# Substitutions in a minibinder designed against ribonuclease P protein

The target is the ribonuclease P protein component from Xanthomonadaceae.

Target sequence: MTPSAPARFPKTARVRLPAQYRRVFENARRVHHPAFTLHVAPPAETDAGATLGLAVSRKVDPHAVGRNRIKRVLRDAFRRHRALMAARALVVVAKPAAGKLDNAALASAFLDTLRRAGALPRPDATGTMRGDSLPQHPGPRDRPDMSTPE

Starting binder sequence: GSEESMEDLKDPYIRTIKKMQKKGIDVGINKSPEDMSAKEAHAAMKRVFDEKPEEAAKEMEEVLNGDDDDDDQ

Computed backbone of the complex, before any changes:
């Protein structure tokens, strides 16, 4: 058993491969929210799970501590929901309005954006899972070791 | 991408190009990265991904997944 990394999130949750970046740069679909624009790359066979990159410019917050707060909140929300997400490379571009949101509002806005994009499934109106094929995790034994045994 | 996608991604493109220049990687521009238009930044980023894909991806990952500091632009 491999010890968990102390890092913010594992390398398999990050957009990091040249091909992932190229798909984002050239072929991503854009999904708008008042606080963010989400860039969703088309699917590729090499996508083992959802991956995230975050762009938070000085226009959102001129101080690094403020920009890093936004990044931490979004990375944490992403990490908590990643197992249910579409296996796509995602890049989130923060808008100035994101700088005015507290942590709970940031996380809510980010998750709403992912749901609008179809990247994160929605619970039904009663909170009951929709259909018998939507377990809490996608696929029943679908928690691969992120340090990848290949 | 579209012109809107290029404008959205202009900041991470410029920051990535600056990191590559700091490491002595030729990125093929003859102006300050901050003076590039979104279209110019996109073209430069596309070129470096074609020519030095592993180096470009490494620096872009640091821009998107690393913490910022106040000395970066």
């Amino acid at each position: 058993m491999t010890p968990s990394a102390p890092a913010r999130f594992p390398k398999t949750a990050r957009v990091r491969l040249p091909a992932q970046y190229r798909r984002v740069f050239e072929n991503a679909r854009r999904v708008h929210h008042p606080a963010f624009t989400l860039h969703v790359a088309p699917p590729a066979e090499t996508d083992a799970g959802a991956t995230l990159g975050l762009a938070v410019s000085r226009k959102v917050d001129p101080h690094a501590v403020g920009r890093n707060r936004i990044k931490r909140v979004l990375r944490d929300a992403f990490r908590r929901h990643r197992a249910l997400m579409a296996a796509r490379a995602l890049v989130v571009v923060a808008k100035p309005a994101a700088g005015k949101l507290d942590n709970a509002a940031l996380a809510s806005a980010f998750l709403d954006t992912l749901r609008r994009a179809g990247a994160l499934p929605r619970p039904d109106a009663t909170g009951t899972m929709r259909g018998d094929s939507l377990p809490q995790h996608p696929g029943p034994r679908d928690r691969p070791d992120m340090s990848t045994p290949e | 991408g579209s012109e809107e996608s290029m404008e959205d991604l202009k900041d991470p493109y410029i920051r990535t190009i600056k990191k590559m220049q700091k490491k002595g990687i030729d990125v093929g521009i003859n102006k300050s990265p901050e003076d590039m238009s979104a279209k110019e930044a996109h073209a430069a980023m596309k070129r470096v991904f074609d020519e030095k894909p592993e180096e470009a991806a490494k620096e872009m990952e640091e821009v998107l997944n690393g913490d910022d500091d106040d000395d970066d632009q």

All structures and binding outcomes described here are computational estimates, and none has been measured.

## Asp8Glu

Asp8Glu, in the binder's first helix, is predicted to be damaging relative to the starting design, which remains the template (the best design so far). Asp8 forms a salt bridge with target Arg30, hydrogen-bonds to His39 and packs against His39 and Val93. Glutamate keeps the hydrogen bond and reaches target Thr37, but loses the salt bridge and the His39 packing. Its extra methylene probably displaces the carboxylate from a better position.

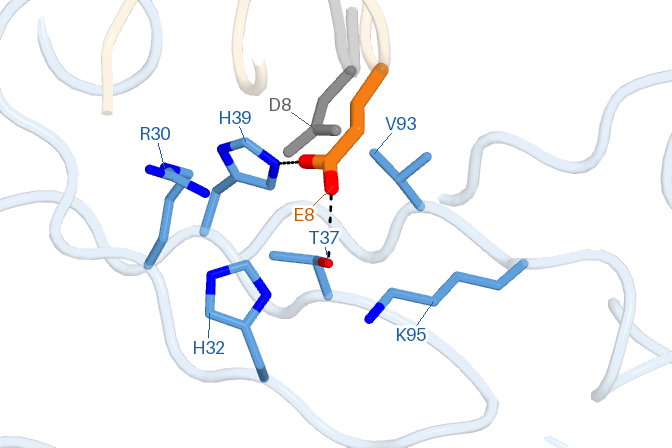
Asp8Glu near target Arg30, Thr37 and His39, with the old side chain in gray, the new one in orange and target residues in blue. Here and below, any dashes link polar atoms that lie close in one sampled model; the text goes by what most predictions agree on, which may be fewer bonds.

## Leu9Phe

With Leu9Phe, also in the first helix, the modelled interface improves. Leucine packs only against target His39, whereas phenylalanine extends to Val24, Phe25, Val91 and Val93 as well. The broad ring appears to cover a nonpolar patch that leucine leaves underfilled. This variant becomes the template.

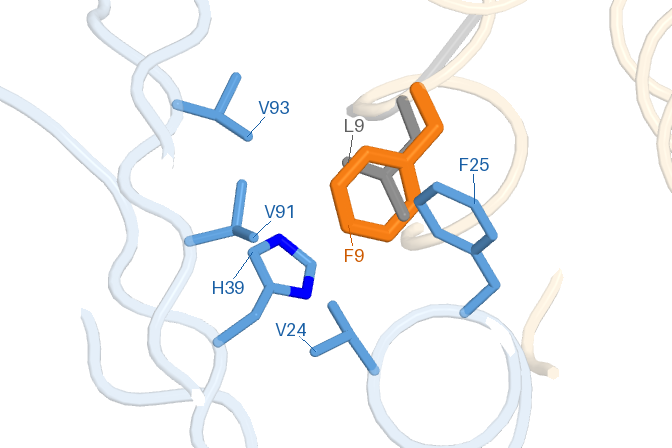
Leu9Phe among target Val24, Phe25, His39, Val91 and Val93.

## Leu64His

Leu64His, in the third helix, is predicted to be strongly deleterious. Leu64 lies against target Tyr21, Gly53, Leu54 and Ala55, and its backbone hydrogen-bonds to that of Leu54. Histidine preserves this bond but loses the packing on Gly53 and Ala55, while binder Phe9, Phe49 and Ala57 also give up packing. A flat, polar ring seems to fit poorly here, and the template keeps leucine.

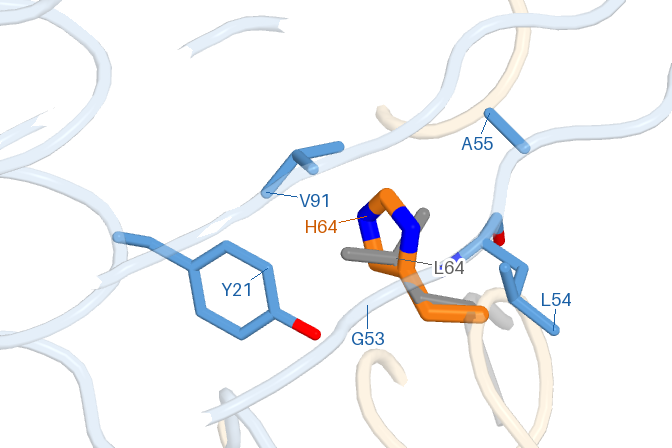
Leu64His beside target Tyr21, Gly53, Leu54 and Ala55.

## Gly1Gln

Gly1Gln leaves predicted binding essentially unchanged. The binder's N-terminal glycine makes a backbone hydrogen bond with target Phe25, whereas glutamine only grazes Phe25 and Glu26. A bond at a flexible chain end plausibly contributes little. The template is retained.

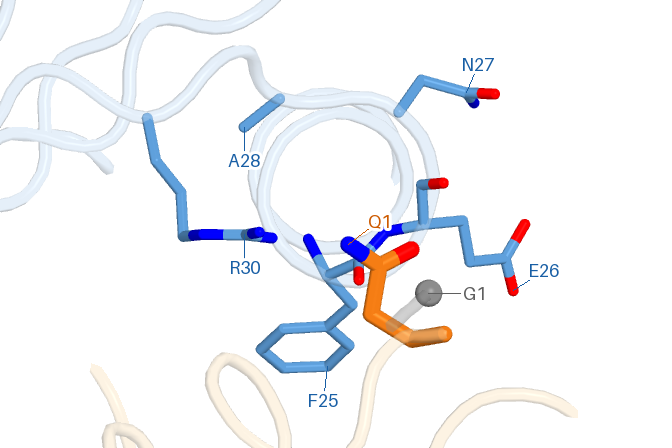
Gly1Gln near target Phe25 and Glu26.

## Asp8Glu/Phe9Tyr/Glu54Lys

Asp8Glu/Phe9Tyr/Glu54Lys is expected to hurt considerably and is not carried forward. Glu8 again reaches target Thr37 at the expense of packing on His39. Tyr9 adds a hydrogen bond to His39 but no longer packs on Val24, and binder position 54, in the third helix, scarcely meets target Pro18 with either charge. Binder Glu7 gains a salt bridge to target Lys59, while Leu64 loses its backbone bond to target Leu54. Asp8Glu is already unfavorable alone in the starting design, but each substitution's share here is unresolved.

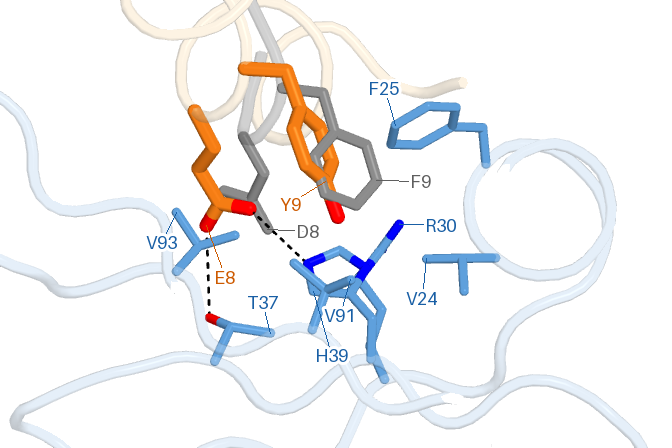
Phe9Tyr and Asp8Glu near target Val24, Phe25, Thr37 and His39.

## Phe9Pro

Predicted binding is sharply reduced by Phe9Pro, and the template stands. The binder can no longer be placed reliably, so its new contacts are unknown. Proline removes the ring that covers the patch around target Phe25 and, lacking an amide hydrogen, may also distort the first helix.

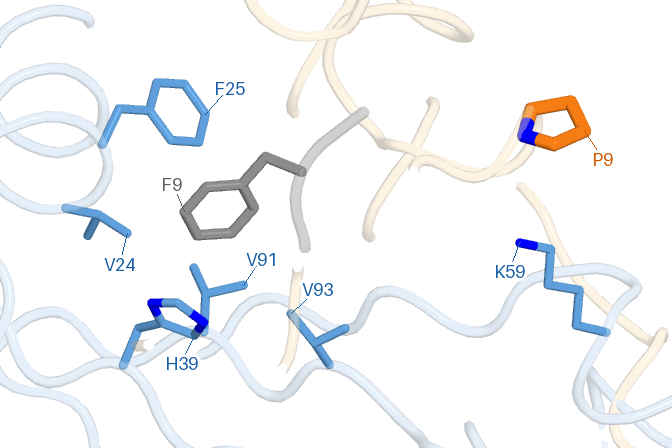
Phe9Pro, superimposed on the template's pose, near target Phe25, His39 and Val93.

## Leu64Gln

The modelled interface deteriorates markedly with Leu64Gln. Glutamine hydrogen-bonds to target Tyr21 and still packs on Tyr21, Gly53 and Leu54, but the Ala55 contact and the backbone bond to Leu54 disappear. Binder Phe9, Phe49 and Ala57 lose the same packing as with histidine, suggesting that position 64 helps seat the rest of the binder. Leucine is retained.

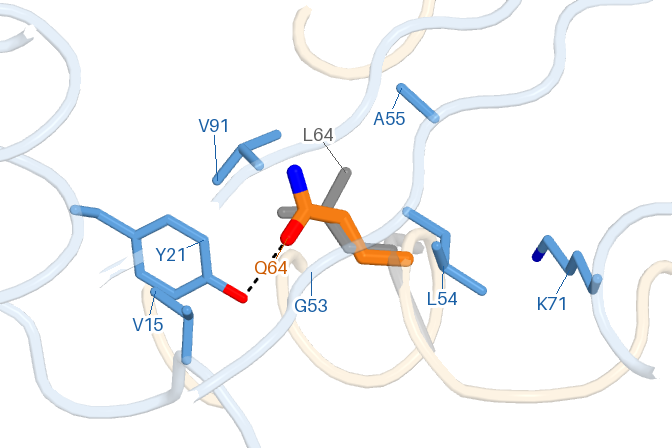
Leu64Gln beside target Tyr21, Gly53, Leu54 and Ala55.

## Phe9Leu/Tyr13Phe/Phe49Met

Phe9Leu/Tyr13Phe/Phe49Met is predicted to be highly damaging and is set aside. Leu9 reaches target Phe25 and His39 but none of the valines, while Phe13 packs on Phe25 as tyrosine does. In the second helix, Met49 keeps target Pro18 and Tyr21 but exchanges Phe25 for Arg22. Reverting position 9 probably contributes, given the Leu9Phe result, although the other substitutions may also matter.

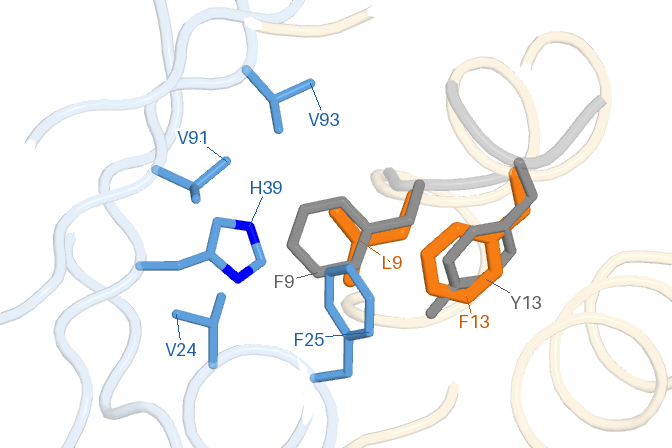
Phe9Leu and Tyr13Phe near target Val24, Phe25, His39 and Val91.

## Phe49Lys

Phe49Lys is expected to hurt, so the template is unaltered. Phenylalanine packs on Pro18, Tyr21 and Phe25 along a target helix. Lysine abandons these for a salt bridge with target Glu26 and a hydrogen bond to the Arg22 backbone, and binder Phe9 and Tyr13 lose packing too. Exposed polar interactions compete with water and apparently fail to repay the lost hydrophobic burial.

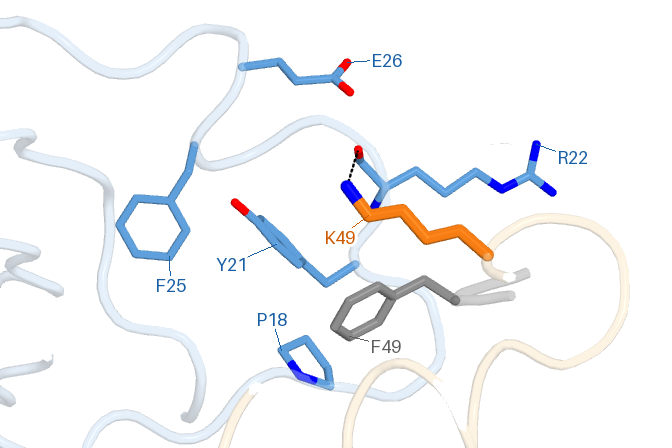
Phe49Lys beside target Pro18, Tyr21, Arg22, Phe25 and Glu26.

## Phe9Thr

For Phe9Thr, the predicted effect is severely deleterious, and no dependable binding arrangement emerges. Threonine is short, polar and branched close to the backbone, and is unlikely to span target Val24, Phe25, Val91 and Val93. Its resemblance to the proline result suggests that losing nonpolar bulk is itself costly. Phe9 stays.

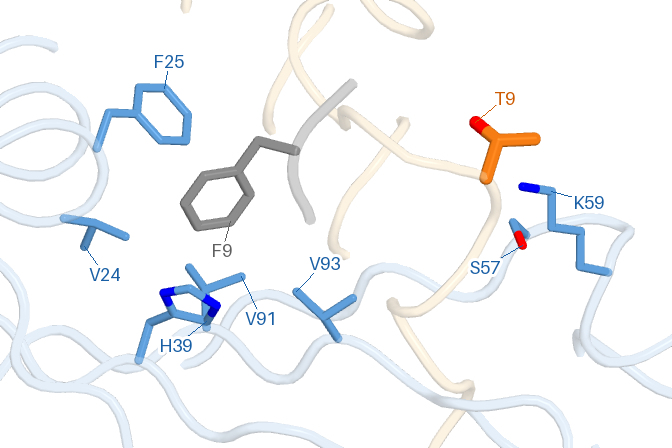
Phe9Thr, superimposed on the template's pose, near target Val24, Phe25, Val91 and Val93.

## Asn65Tyr

Asn65Tyr, at the end of the third helix, is predicted to be tolerated, without a gain that would replace the template. Asparagine packs on the target's Phe9 and Arg14. Tyrosine keeps Arg14, trades target Phe9 for Val15, Leu52 and Gly53, and hydrogen-bonds to the Val15 backbone. The binder's backbone bond to target Arg75 persists. These gains may be offset elsewhere, since binder Phe9 loses target Val24 and binder Phe49 loses target Phe25.

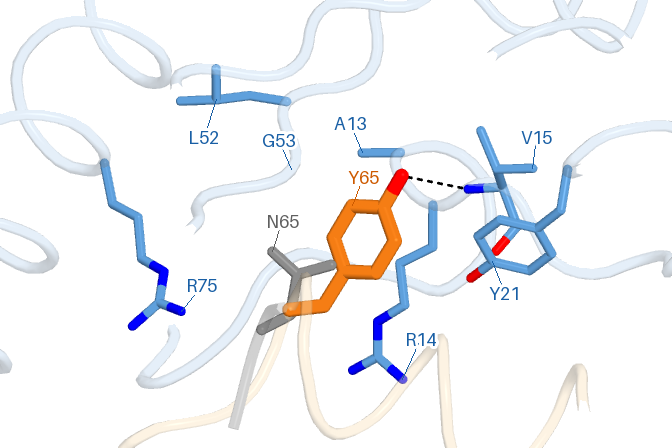
Asn65Tyr among target Arg14, Val15, Leu52, Gly53 and Arg75.

## Phe9Asn/Asp11Asn/Asp68Phe

With Phe9Asn/Asp11Asn/Asp68Phe, predicted binding is greatly reduced and the binder's position becomes uncertain. The variant removes the ring at position 9, neutralizes the aspartate resting on target Ser57, and eliminates the acid in the binder's C-terminal loop that pairs with target Arg67 and Lys71. The first change might suffice, but the effects cannot be separated. None is kept.

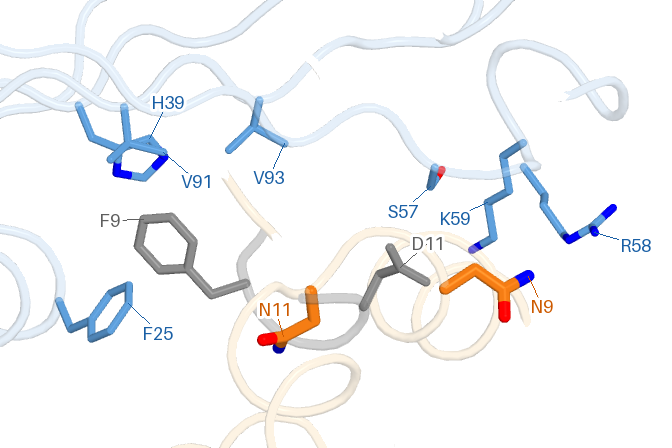
Phe9Asn and Asp11Asn, superimposed on the template's pose, near target Phe25, His39 and Ser57.

## Leu64Thr

Leu64Thr is predicted to be deleterious, though less so than histidine or glutamine. Threonine preserves the backbone bond to target Leu54 and the packing on Gly53 and Leu54, but replaces packing on Tyr21 with a hydrogen bond and misses Ala55. Every polar replacement tested here loses Ala55, consistent with a site that prefers leucine's nonpolar shape. The template keeps Leu64.

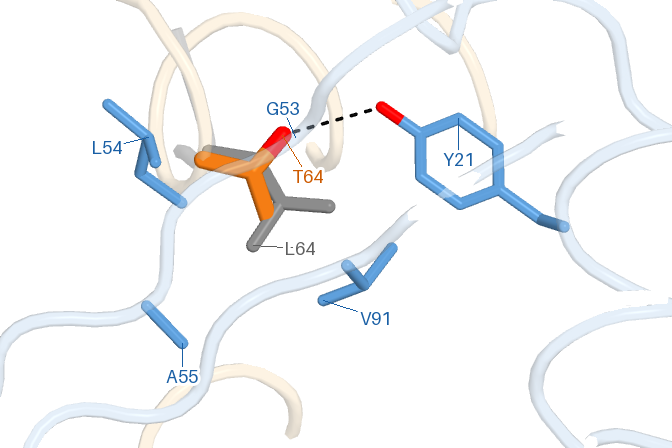
Leu64Thr beside target Tyr21, Gly53, Leu54 and Ala55.

## Asn65Gln

The modelled interface deteriorates with Asn65Gln, which is not adopted. Glutamine forms hydrogen bonds to target Tyr21 and the Leu52 backbone but gives up packing on the target's Phe9 and Arg14. Binder Phe9, Phe49 and Ala57 also lose contacts. Size alone cannot explain this, since tyrosine is tolerated; the likelier difference is that tyrosine supplies replacement packing and glutamine does not.

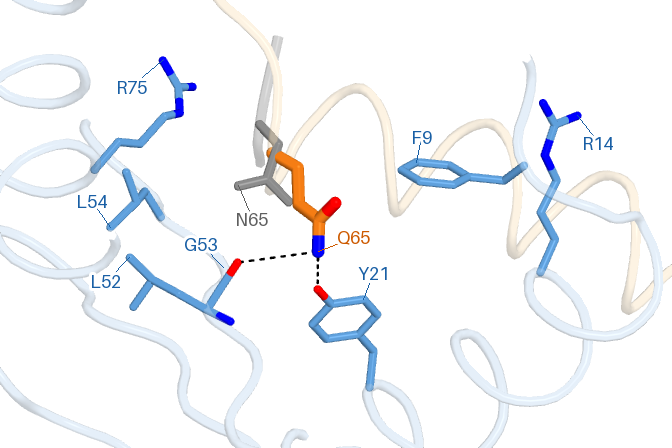
Asn65Gln among target Phe9, Arg14, Tyr21 and Leu52.

## Asp8Lys

Asp8Lys is expected to hurt severely, and the model no longer settles on a credible complex. In the template, Asp8 hydrogen-bonds to target His39 and packs on His39 and Val93. Lysine is much longer, cannot accept that hydrogen bond and would bring positive charge near target Arg30, any of which could be responsible. Aspartate is retained.

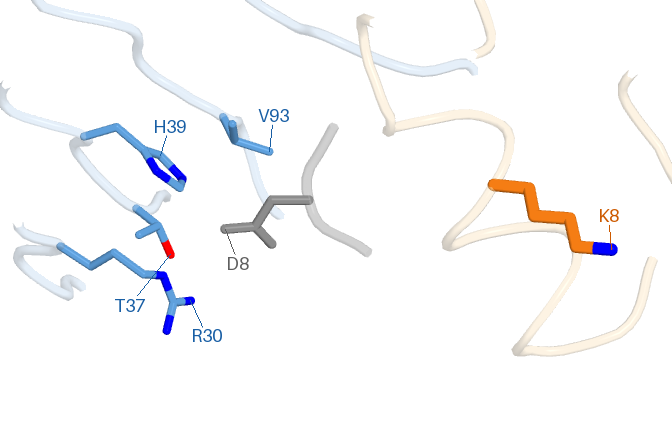
Asp8Lys, superimposed on the template's pose, near target Arg30, Thr37, His39 and Val93.

## Ser5Ala

Ser5Ala is predicted to be neutral, and the template is unchanged. Both residues, in the first helix, make only glancing contact with target Arg30 and His39, so the serine hydroxyl appears dispensable.

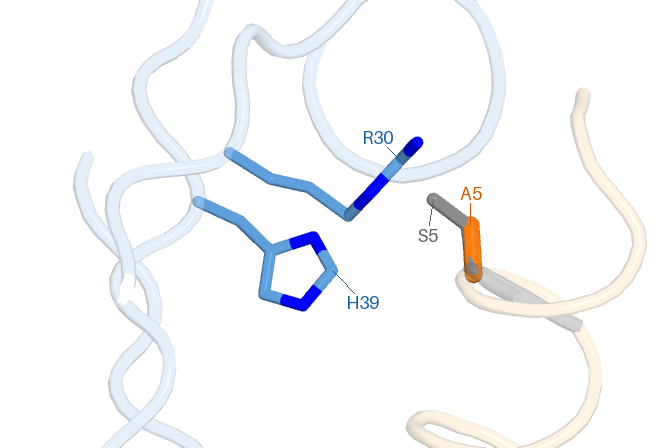
Ser5Ala near target Arg30 and His39.

## Gly1Gln/His42Tyr/Phe49Leu

Gly1Gln/His42Tyr/Phe49Leu is predicted to be advantageous and becomes the template. Gln1 hydrogen-bonds to the backbone of target Phe25. In the second helix, His42 hardly reaches Phe25, whereas Tyr42 packs against and hydrogen-bonds to target Glu26. Leu49 preserves the packing on Pro18, Tyr21 and Phe25 and adds a bond from its backbone to target Arg22, so an aromatic ring seems unnecessary there. Gly1Gln is neutral alone, which points toward the second helix, but no single substitution can be credited.

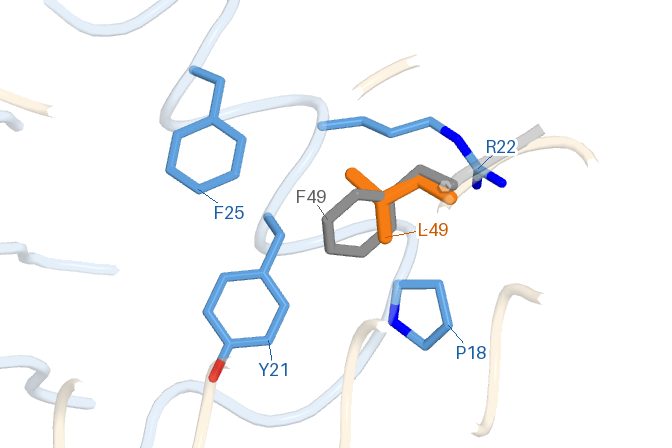
Phe49Leu beside target Pro18, Tyr21, Arg22 and Phe25.

## Asp8Phe

Asp8Phe is predicted to be very damaging, leaving the binder without a well-defined placement. Phenylalanine cannot reproduce the hydrogen bond to target His39 and probably crowds the strands bearing His39 and Val93. Together with the glutamate and lysine results, this suggests that the site needs a short acidic side chain. The template keeps Asp8.

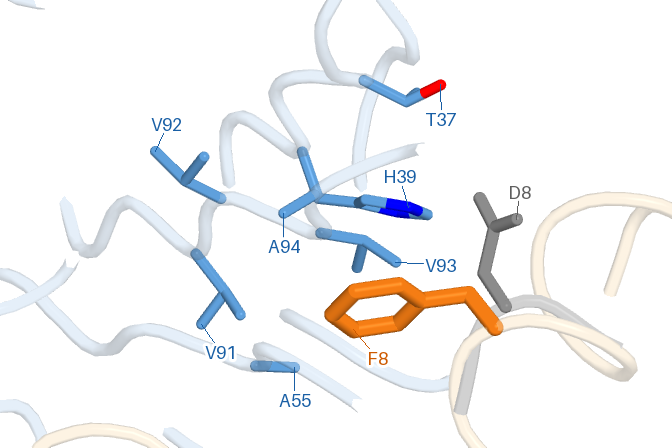
Asp8Phe, superimposed on the template's pose, near target Thr37, His39 and Val93.

## Asp68Glu

Predicted binding is improved by Asp68Glu, which is carried forward. Both acids form salt bridges with target Arg67 and Lys71 and pack on Ala64 and Arg67, but glutamate also packs on target Asn68 and Lys71. Nearby, the backbone of binder Leu64 gains a bond to Lys71, binder Asn65 switches from the backbone of target Val15 to that of Leu52, and binder Asp67 loses its contacts with target Asn68 and Arg75. The longer side chain plausibly lets the loop settle more closely against this basic helix.

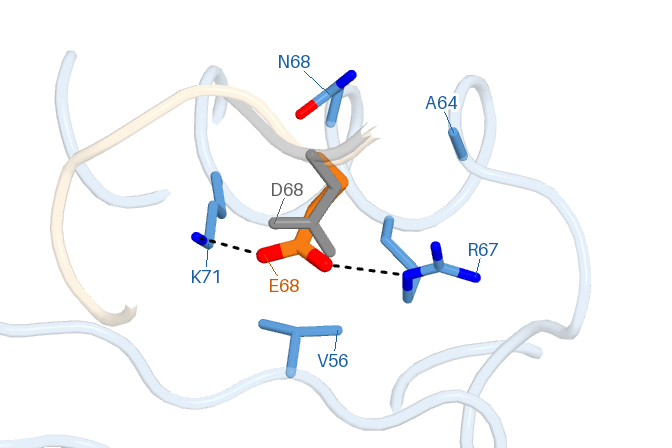
Asp68Glu beside target Ala64, Arg67, Asn68 and Lys71.

## The resulting design and the target's preferences

The best design carries Gly1Gln/Leu9Phe/His42Tyr/Phe49Leu/Asp68Glu. Its interface is modelled with confidence, and its predicted binding is much improved over the start.

Final binder sequence: QSEESMEDFKDPYIRTIKKMQKKGIDVGINKSPEDMSAKEAYAAMKRVLDEKPEEAAKEMEEVLNGDEDDDDQ

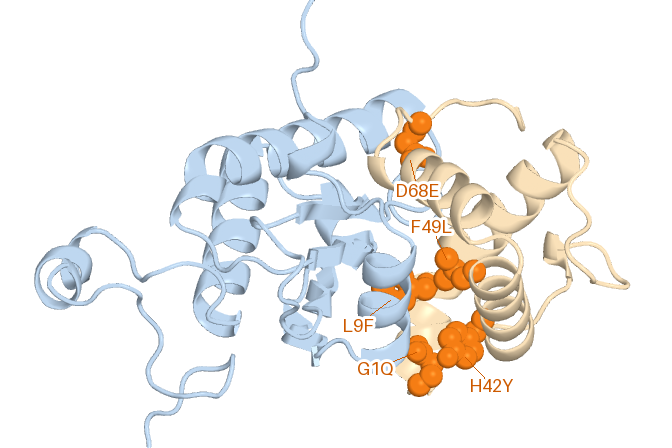
The final complex, with the target in pale blue, the binder in pale orange and the side chains that differ from the start as orange spheres.

The predictions favor a binder anchored by well-fitted hydrophobic side chains. Phenylalanine at position 9 covers the target patch formed by Val24, Phe25, His39, Val91 and Val93, and leucine at 64 fits between target Tyr21 and the Gly53–Ala55 strand. Position 49 suits leucine or phenylalanine against target Pro18, Tyr21 and Phe25, a surface also contacted by binder Tyr13, Met45, Ala57 and Met60.

Around these anchors, the predictions favor acids of the appropriate length: aspartate at 8 for target His39 and Arg30, and glutamate at 68 for target Arg67 and Lys71. Position 65 accepts asparagine or tyrosine, both of which pack on target Arg14. Tyrosine at 42 is compatible with target Glu26, although its separate value is untested, and positions 1 and 5 tolerate the changes examined.

The changes to avoid, on these predictions, are smaller side chains at 9, longer or bulkier ones at 8, polar ones at 64, lysine at 49 and glutamine at 65. Across these variants, a new hydrogen bond or salt bridge is generally a poor exchange for established packing.